# An antibody Fv against a STAS/SEC14 domain-containing protein

An arginine in a loop marks this site, offering a partner both a positive charge and backbone atoms for hydrogen bonding. Beside it lie helices bearing acidic, amide and aromatic side chains. The target is a STAS/SEC14 domain-containing protein from Erythrobacteraceae, possibly a single domain of it. Every structure and binding outcome here is computed, and none comes from measurement.

Target sequence: MAITDRIVSARLNEEHGELHYRCGGLWDEHSIDELFDCLNRASEPLVRARKPIYALGDFTTAMPQVRATAEKIGAHLRNAKEFGLERMAIYGAPILMRMQYKRFAPDVNVEFFDTKGQALNWLREGR

Starting Fv: VH: QVQLQQSGAELVRPGTSVKISCKASGYTFTRLTIGWVKQRPGHGLEWIGDINAKNGRTNYNEKFKGKATLTADTSSSTAYMQLSSLTSEDSAVYFCATRNRLGDYWGQGTTLTVSS VL: DIQMTQSSSSFSVSLGDRTTITCKASEDISKYLAWFQQKPGNAPRLLISGASFLETGVPSRFSGSGSGKDYTLSITSLQTEDVATYYCQQHAGSSSTFGGGTKLEIK

Predicted complex (target, then binder):
């Protein structure tokens, strides 16, 4: 499996009201809409119920995107905030991907962690 | 629910500046992005810009760069819009607005009249 | 800035009729579009967000559709309280823009 192979999966953890997703590979301006559609479909029950969204991202296979794709990711996250995204905990992301998120999504409450356990602890803190 | 209360109507002379306030309550102010909208009589809505109340980051409609300056004061939970070098074209009703997962919230509007 | 065009500035419609209002973006806005209703003397009211998501308290006779650059607000069975001006707004870019508005009037 090539490092650029596109991967996306998402599920709702109903017990904790959390969106758990994994993404990886190299996207472009057109294919990135498929990633957004996957996340939007999985989160729809929370959006329709007007509930806050707490997201956990597995970025162990993620890589930096070209500028145009990164800008679309930023727009997606900005709009997700309006639909209830309260926190996003990301684990396993390479340093360059972390830097890209800071550059293109500066207003989103996102934090980066080495492990899933650390990410979950932060995501659930004060809840 | 967010409530936005704007400062009162202003009558000012051309060439001066004015600062309109938008006080937020009923929600954590630093979680808000406050937008500003202009509406002249008989005209549509124009988006001026917005401000992230947590970090002060702004976005402006290109048409309003140099005209409008947006600021936020977390200690008073108040957003501000300053309009400079006023002309008759700036006479309008100005709204602040914000949106979250629960709804869309607008101030009552501030009427600005620029007259000699 | 992304330009939003509403091709009709006004419609005269009969009560009970179905009405559609269109909005065209200058570039693909990926359904990051809202519809607002405004009556004289009032602030705008959000009806639809995300092109098709009906806001709480908005009657089900309102619906939104569209993708890419082309978006539509539909009102089935027009009521007297629906007489207003309707605006689209895009949120795809770092800056936002409104369409020019479409005023509905009663015949």
């Amino acid at each position: 499996m090539a490092i650029t192979d596109r991967i996306v999966s998402a599920r709702l953890n109903e017990e904790h009201g959390e969106l758990h997703y994994r993404c990886g590979g190299l996207w472009d301006e057109h294919s990135i809409d498929e990633l957004f559609d996957c996340l939007n479909r999985a989160s729809e029950p929370l959006v329709r119920a007007r509930k806050p969204i707490y997201a956990l991202g597995d970025f162990t296979t993620a890589m930096p995107q070209v500028r145009a794709t990164a800008e679309k990711i930023g727009a997606h996250l900005r709009n997700a905030k309006e639909f209830g995204l309260e926190r996003m905990a990301i684990y396993g992301a390479p340093i360059l991907m972390r830097m890209q998120y800071k550059r293109f999504a500066p207003d989103v409450n996102v934090e980066f962690f080495d492990t899933k356990g650390q990410a979950l602890n932060w995501l659930r803190e004060g809840r | 629910q967010v409530q936005l209360q704007q400062s009162g109507a202003e009558l000012v002379r051309p060439g001066t500046s004015v600062k309109i306030s938008c006080k937020a309550s009923g929600y954590t102010f630093t979680r808000l992005t406050i937008g500003w909208v202009k509406q002249r009589p008989g005209h549509g809505l124009e988006w001026i810009g917005d401000i992230n109340a947590k970090n002060g980051r702004t976005n402006y409609n290109e048409k309003f760069k140099g005209k409008a300056t947006l600021t936020a004061d977390t200690s008073s939970s108040t957003a501000y819009m300053q309009l400079s070098s006023l002309t008759s074209e700036d006479s309008a009703v100005y709204f602040c607005a914000t949106r979250n997962r629960l709804g869309d919230y607008w101030g009552q509007g501030t009427t600005l009249t620029v007259s000699s | 800035d992304i330009q939003m065009t509403q091709s009709s500035s006004s419609f005269s419609v009969s009560l009970g009729d179905r009405t559609t209002i269109t909005c065209k973006a200058s570039e693909d806005i990926s359904k990051y579009l809202a519809w607002f209703q405004q009556k004289p003397g009032n602030a705008p009211r959000l009806l639809i967000s995300g092109a098709s998501f009906l806001e709480t308290g908005v009657p089900s006779r309102f619906s939104g559709s569209g993708s890419g650059k082309d978006y539509t607000l539909s009102i089935t069975s027009l009521q007297t309280e629906d007489v207003a001006t309707y605006y689209c707004q895009q949120h795809a870019g770092s800056s936002s823009t409104f369409g020019g508005g479409t005023k509905l009037e009663i015949k």

Numbering runs sequentially along each chain, without a standard antibody scheme. Binder residues carry VH or VL, and residues without a prefix belong to the target.

In the starting model, CDR-L2 and CDR-H3 converge on that arginine, R50. CDR-L1 and CDR-L3 meet the helix carrying R78 and N79, CDR-H2 reaches P106 and D107, and VH R31 in CDR-H1 pairs with E86.

Step 1. Once VL F53I is introduced, the predicted interaction with the target strengthens. The phenylalanine in CDR-L2 rests against V47, R48, R50 and F83, whereas the smaller isoleucine only grazes them. Hydrogen bonds from VL T56 to R50 and from the VL A92 backbone to R78 also disappear. The contacts do not explain the gain, although they suggest that an aromatic ring is unnecessary here. The change is carried forward.

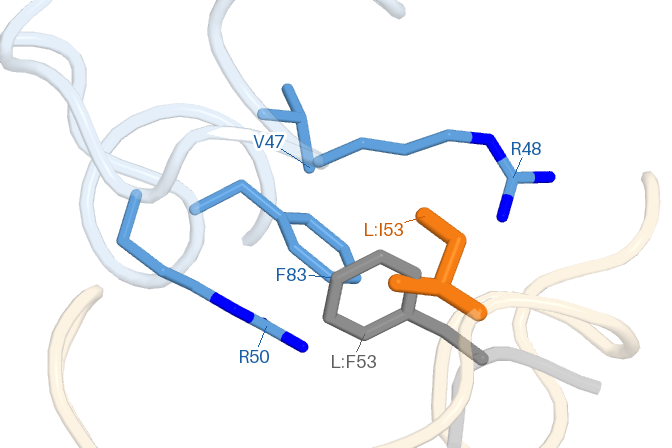
VL F53I beside V47, R48, R50 and F83, with the old side chain gray, the new one orange and target residues blue. Each close-up shows one of several predicted models, with close polar atoms joined by dashes; the text counts only contacts that most of the models share.

Step 2. The computed verdict on VH N55G + VH R101W + VL E55D + VL G93N is a large loss. Beforehand, VH N55 hydrogen-bonds to D107, VL E55 forms a salt bridge with R50, and VL G93 brushes A75 and R78. VH R101, in CDR-H3, lies along K51, P52 and G84 and hydrogen-bonds to the backbones of R50 and E82. The variant cannot be placed reliably, so its contacts are unknown. A rigid indole may fit poorly where a flexible arginine follows the loop, but no single change can be blamed. The step 1 design stays.

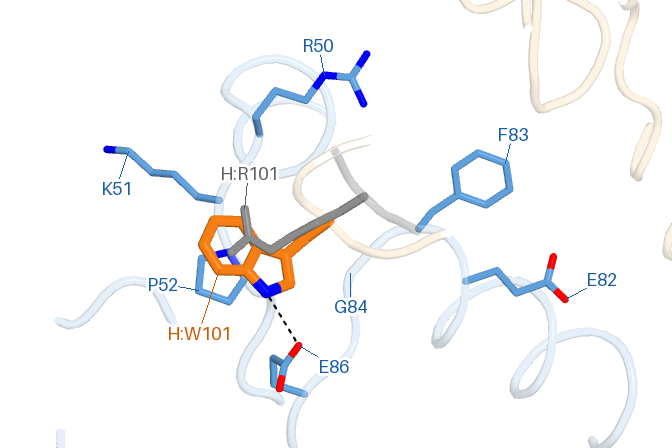
VH R101W, shown with R50, K51, P52, E82, G84 and E86.

Step 3. With VH D50G + VH R57K + VH N59D + VL Y32N in place, the binder is predicted to fall far below the best design so far. In CDR-H2, VH D50 has no lasting target contact, VH R57 leans on P106 and VH N59 skims R78. In CDR-L1, VL Y32 hydrogen-bonds to H76 and lies against N79. Again no dependable arrangement emerges. Asparagine lacks the reach and flat surface of tyrosine, which may matter, though the CDR-H2 changes could also be responsible. The set is dropped.

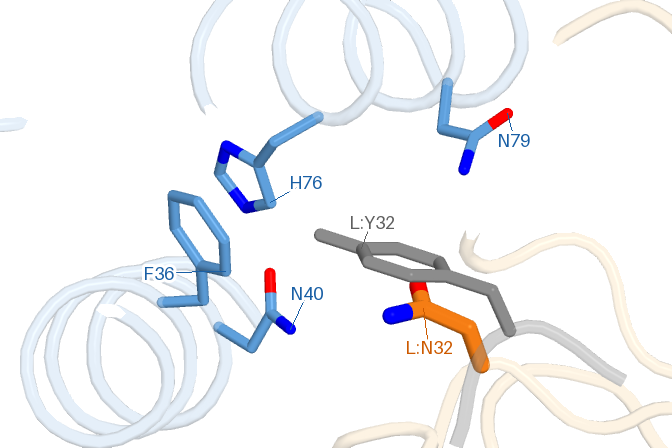
VL Y32N, shown with F36, N40, H76 and N79.

Step 4. Once VL G50Y + VL A51T + VL I53R + VL E55D enter CDR-L2, modelled binding strengthens. Where glycine only brushes F83, VL Y50 lies against N40 and hydrogen-bonds to D37 and N40. VL R53 trades the glancing contacts of isoleucine for packing against E44 and V47. VL D55 keeps the salt bridge to R50, and VL T51, like the alanine before it, makes no lasting contact.

Nearby, VL K31 gains a salt bridge to D37, VL S30 a hydrogen bond to K72, and VL T56 one to the R48 backbone. VH N52 loses its packing against D107, and VL L54 its backbone bond to R50. Long side chains with hydrogen-bond donors plausibly suit the acidic helix running from D37 to E44, but the gain belongs to the set. All four changes are kept.

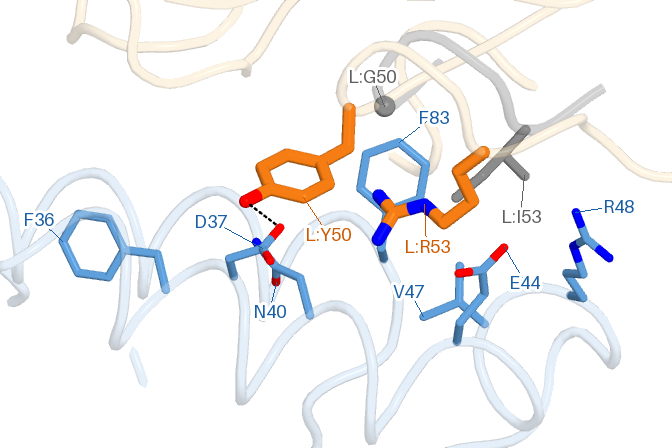
VL I53R and VL G50Y, shown with F36, D37, N40, E44, V47 and F83.

Step 5. The predicted result of VL S49R + VL R53H + VL L54P + VL T56R is a large loss. VL R49, a framework residue, touches F83 as the serine does, but brings positive charge near R50. So does VL R56, which lies against R50 and gives up the threonine's bond to the R48 backbone. VL H53 meets F83 instead of E44 and V47, and VL P54 grazes R50 where leucine grazes R48. VL Y50 picks up F83 but loses its bond to D37, and VL H91 loses a bond to N79. Repulsion around R50 is a likely contributor, and the step 4 design stays.

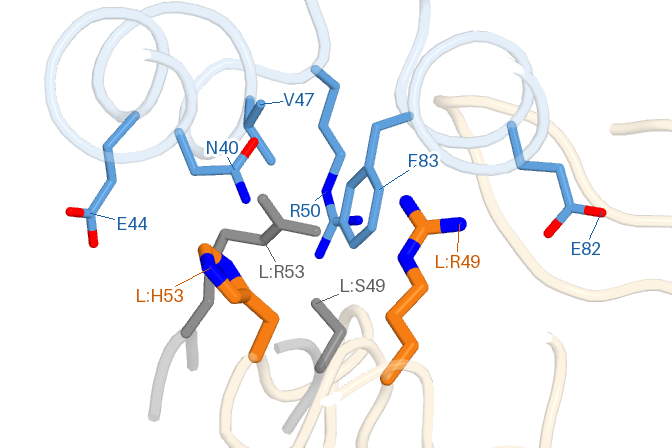
VL R53H and VL S49R, shown with N40, E44, V47, R50 and F83.

Step 6. With VH R99K + VL H91S in place, the binder is predicted to outperform the best design so far. In CDR-H3, the arginine rests against E82, and the lysine meets F83 instead. In CDR-L3, serine keeps the histidine's backbone and side-chain hydrogen bonds to N79, without the ring's packing. Elsewhere, VL R53 loses packing against E44, VL D55 its salt bridge to R50, and VL T56 its bond to the R48 backbone. Smaller side chains may settle more easily around N79 and F83, but the contacts offer no clear explanation. Both changes are carried forward.

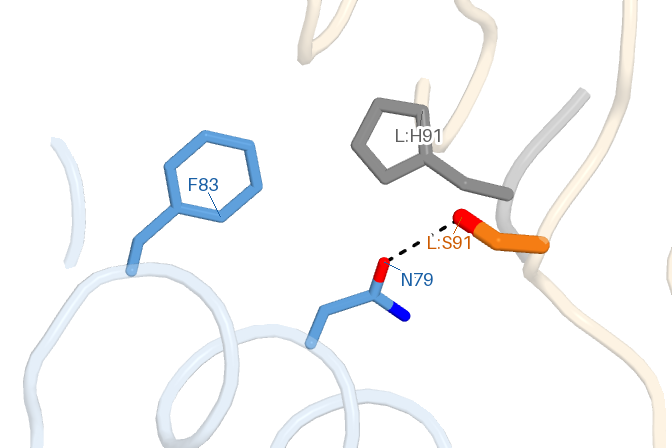
VL H91S, shown with N79 and F83.

Step 7. Once VH N100K + VL A92M are introduced, the predicted interaction stays about the same. VH K100 turns a faint contact with E82 into a salt bridge and also meets F83. VL M92 lies against K72 and A75 and bonds to R78 through its backbone, where alanine only skims the helix. New salt bridges join VH R101 to E86 and VL D28 to K72. However, VH N52 and VH N55 lose their bonds to D107, and VH K99 leaves F83. Gains and losses may cancel, and the pair is not kept.

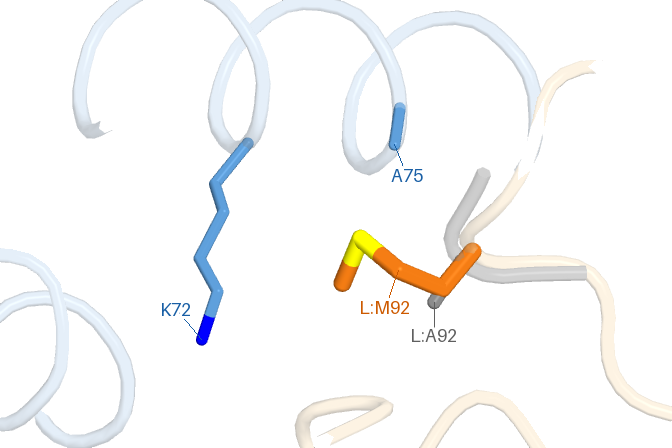
VL A92M, shown with K72 and A75.

Step 8. The computed verdict on VL G93S is essentially no change. In the best design so far, this CDR-L3 glycine hydrogen-bonds to R78 through its backbone, while serine makes only a glancing contact. The bond therefore seems to contribute little, and the added hydroxyl finds no partner on the target. Glycine stays.

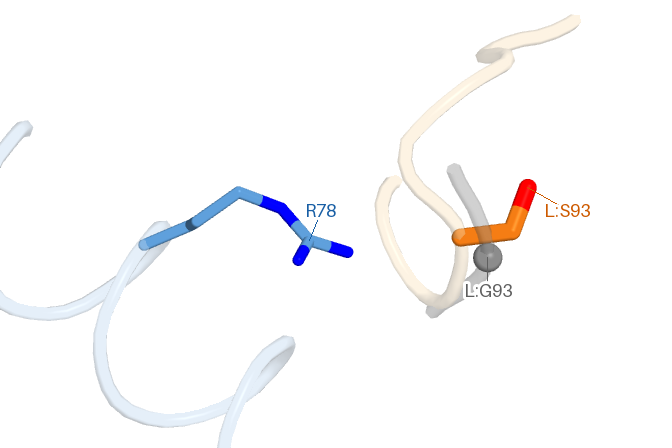
VL G93S, shown with R78.

Step 9. With VL T56A in place, the binder is predicted roughly to match the best design so far. Threonine hydrogen-bonds to R50 and lies against it, whereas alanine, lacking the hydroxyl, hardly reaches it. This contact at the end of CDR-L2 appears dispensable, perhaps because CDR-H3 also holds R50. Threonine stays.

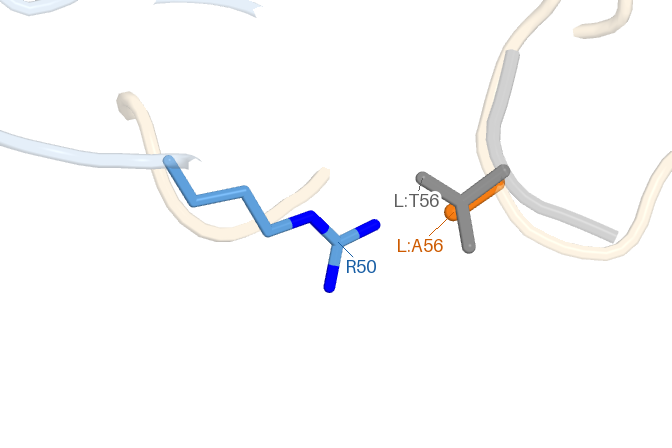
VL T56A, shown with R50.

Step 10. Once VL D28E + VL Y32H enter CDR-L1, predicted binding weakens. Glutamate leaves a negative charge near D33, just as aspartate does. VL Y32 lies against F36, H76 and N79 and hydrogen-bonds to N40 and H76, linking two helices. The shorter histidine still rests against H76 and N79 but loses F36 and the hydrogen bonds. That shortened reach is the likelier cause, though it is not tested alone. Neither change is kept.

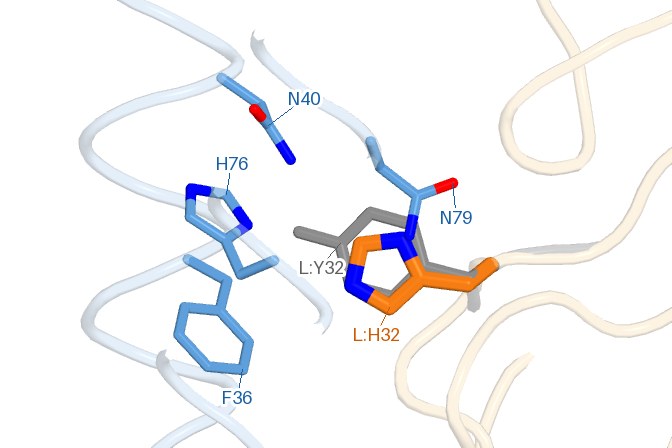
VL Y32H, shown with F36, N40, H76 and N79.

Step 11. The modelled result of VH N100Y + VL Y50F is a large loss. VH Y100 merely brushes K81 and E82, adding little to the asparagine's faint contact. VL F50 still lies against N40, but without a hydroxyl it cannot bond to D37 or N40, and VL Y32 also loses its bond to N40. Added contacts from VH R101 and VL D55 to R50, and from VL A92 to R78, do not compensate. The polar network around N40 appears important, although the new VH tyrosine may share the blame. The pair is dropped.

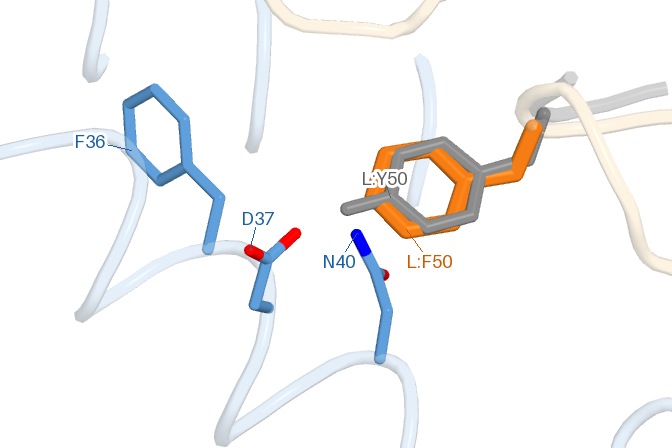
VL Y50F, shown with F36, D37 and N40.

Step 12. With VH R101N + VH L102A + VL S30T + VL Y32S in place, the binder is predicted to fall far short of the best design so far. Beforehand, VH R101 follows P52 and G84 and bonds to the R50 and E82 backbones, while the VH L102 backbone bonds to R50. VL S30 hydrogen-bonds to D33 and K72 and touches F36, beside the helix-linking VL Y32. The variant has no trustworthy modelled position. Shortening both the arginine and the tyrosine may undermine two separate parts of the interface. The set is discarded.

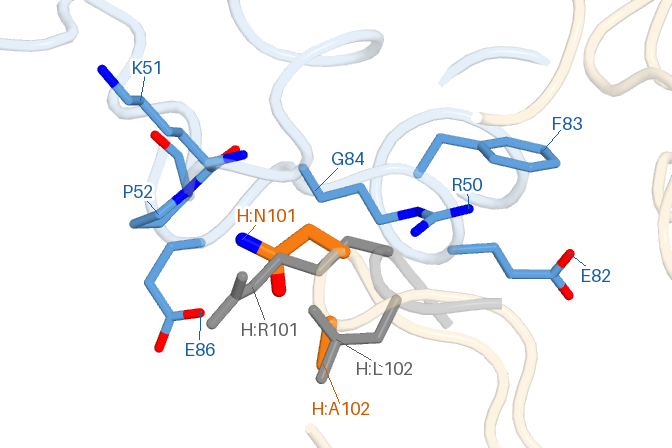
VH R101N and VH L102A, shown with R50, P52, E82, G84 and E86.

Step 13. Once VL G93A is introduced, the predicted interaction persists almost unaltered. Like serine, alanine gives up the backbone bond and only skims R78. VH R101 gains contact with K51 and VL T56 a bond to the R48 backbone, while VL Y50 loses its bond to N40. The position seems to tolerate small side chains, and that one bond to N40 is apparently not essential by itself. Glycine again stays.

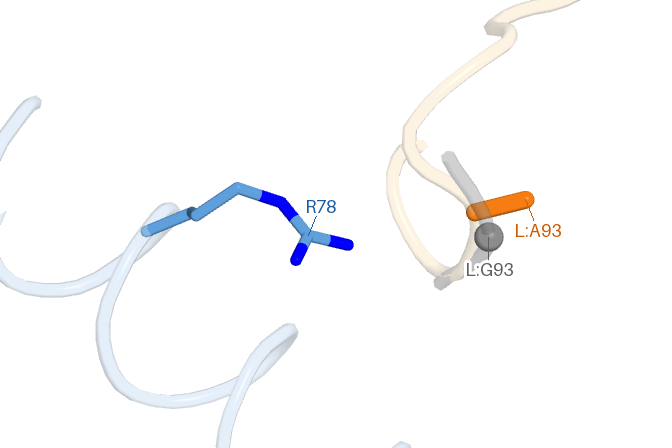
VL G93A, shown with R78.

Step 14. The computed verdict on VH N100D + VL R53K + VL T56L + VL S91T is a loss. In the best design so far, VL R53 forms a salt bridge with E44 and rests against V47. Lysine has the same charge but only grazes N40 and E44. VH D100 remains in faint contact with E82, VL L56 lies against R50 without a hydrogen bond, and VL T91 preserves the bonds to N79. Since step 9 suggests that the VL T56 bond is dispensable, arginine's lost reach is a plausible cause, though not an isolated one. The set is dropped.

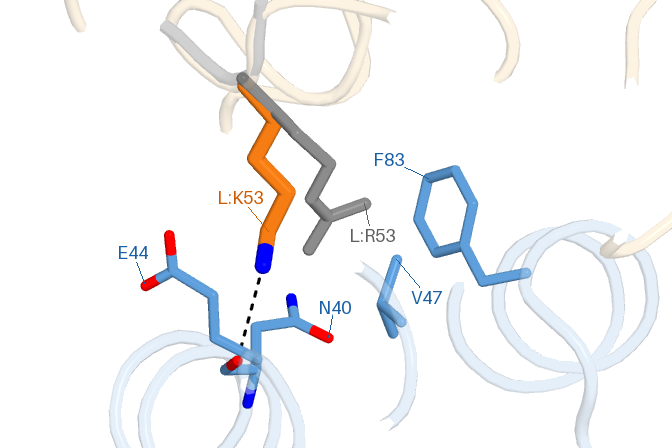
VL R53K, shown with N40, E44, V47 and F83.

The best design overall is that of step 6, predicted to bind far better than the start. It carries VH R99K + VL G50Y + VL A51T + VL F53R + VL E55D + VL H91S, and its interface is modelled with confidence.

Final Fv: VH: QVQLQQSGAELVRPGTSVKISCKASGYTFTRLTIGWVKQRPGHGLEWIGDINAKNGRTNYNEKFKGKATLTADTSSSTAYMQLSSLTSEDSAVYFCATKNRLGDYWGQGTTLTVSS VL: DIQMTQSSSSFSVSLGDRTTITCKASEDISKYLAWFQQKPGNAPRLLISYTSRLDTGVPSRFSGSGSGKDYTLSITSLQTEDVATYYCQQSAGSSSTFGGGTKLEIK

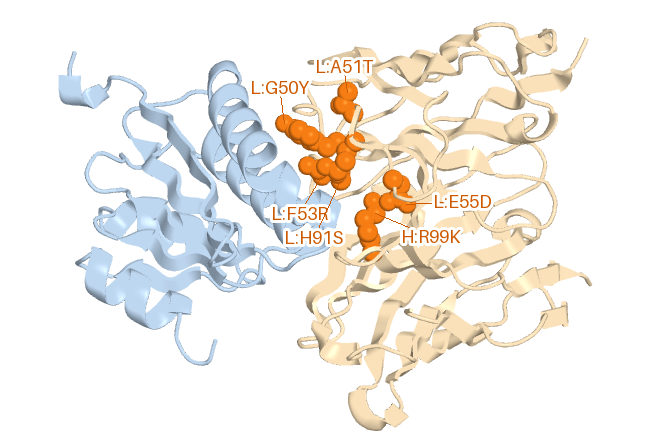
The final complex, with the target pale blue, the binder pale orange and side chains that differ from the start as orange spheres.

The predictions favor tyrosines at VL 32 and VL 50, whose rings cover the helical face and whose hydroxyls reach D37, N40 and H76. They favor positive partners for its acids, VL K31 for D37 and VL R53 for E44, with a small hydrogen-bonding residue at VL 91 for N79. In VH, the favored design places R101 of that chain along the target's P52 and G84, VH K99 against F83, and polar CDR-H2 side chains at D107. Most of these preferences are inferred from combined changes.

Single changes show that VL 56 accepts alanine and VL 93 serine or alanine at little predicted cost. The predictions argue against placing more positive charge beside R50, shortening VL Y32, removing the VL Y50 hydroxyl or replacing VH R101, and extra contacts alone do not assure better predicted binding.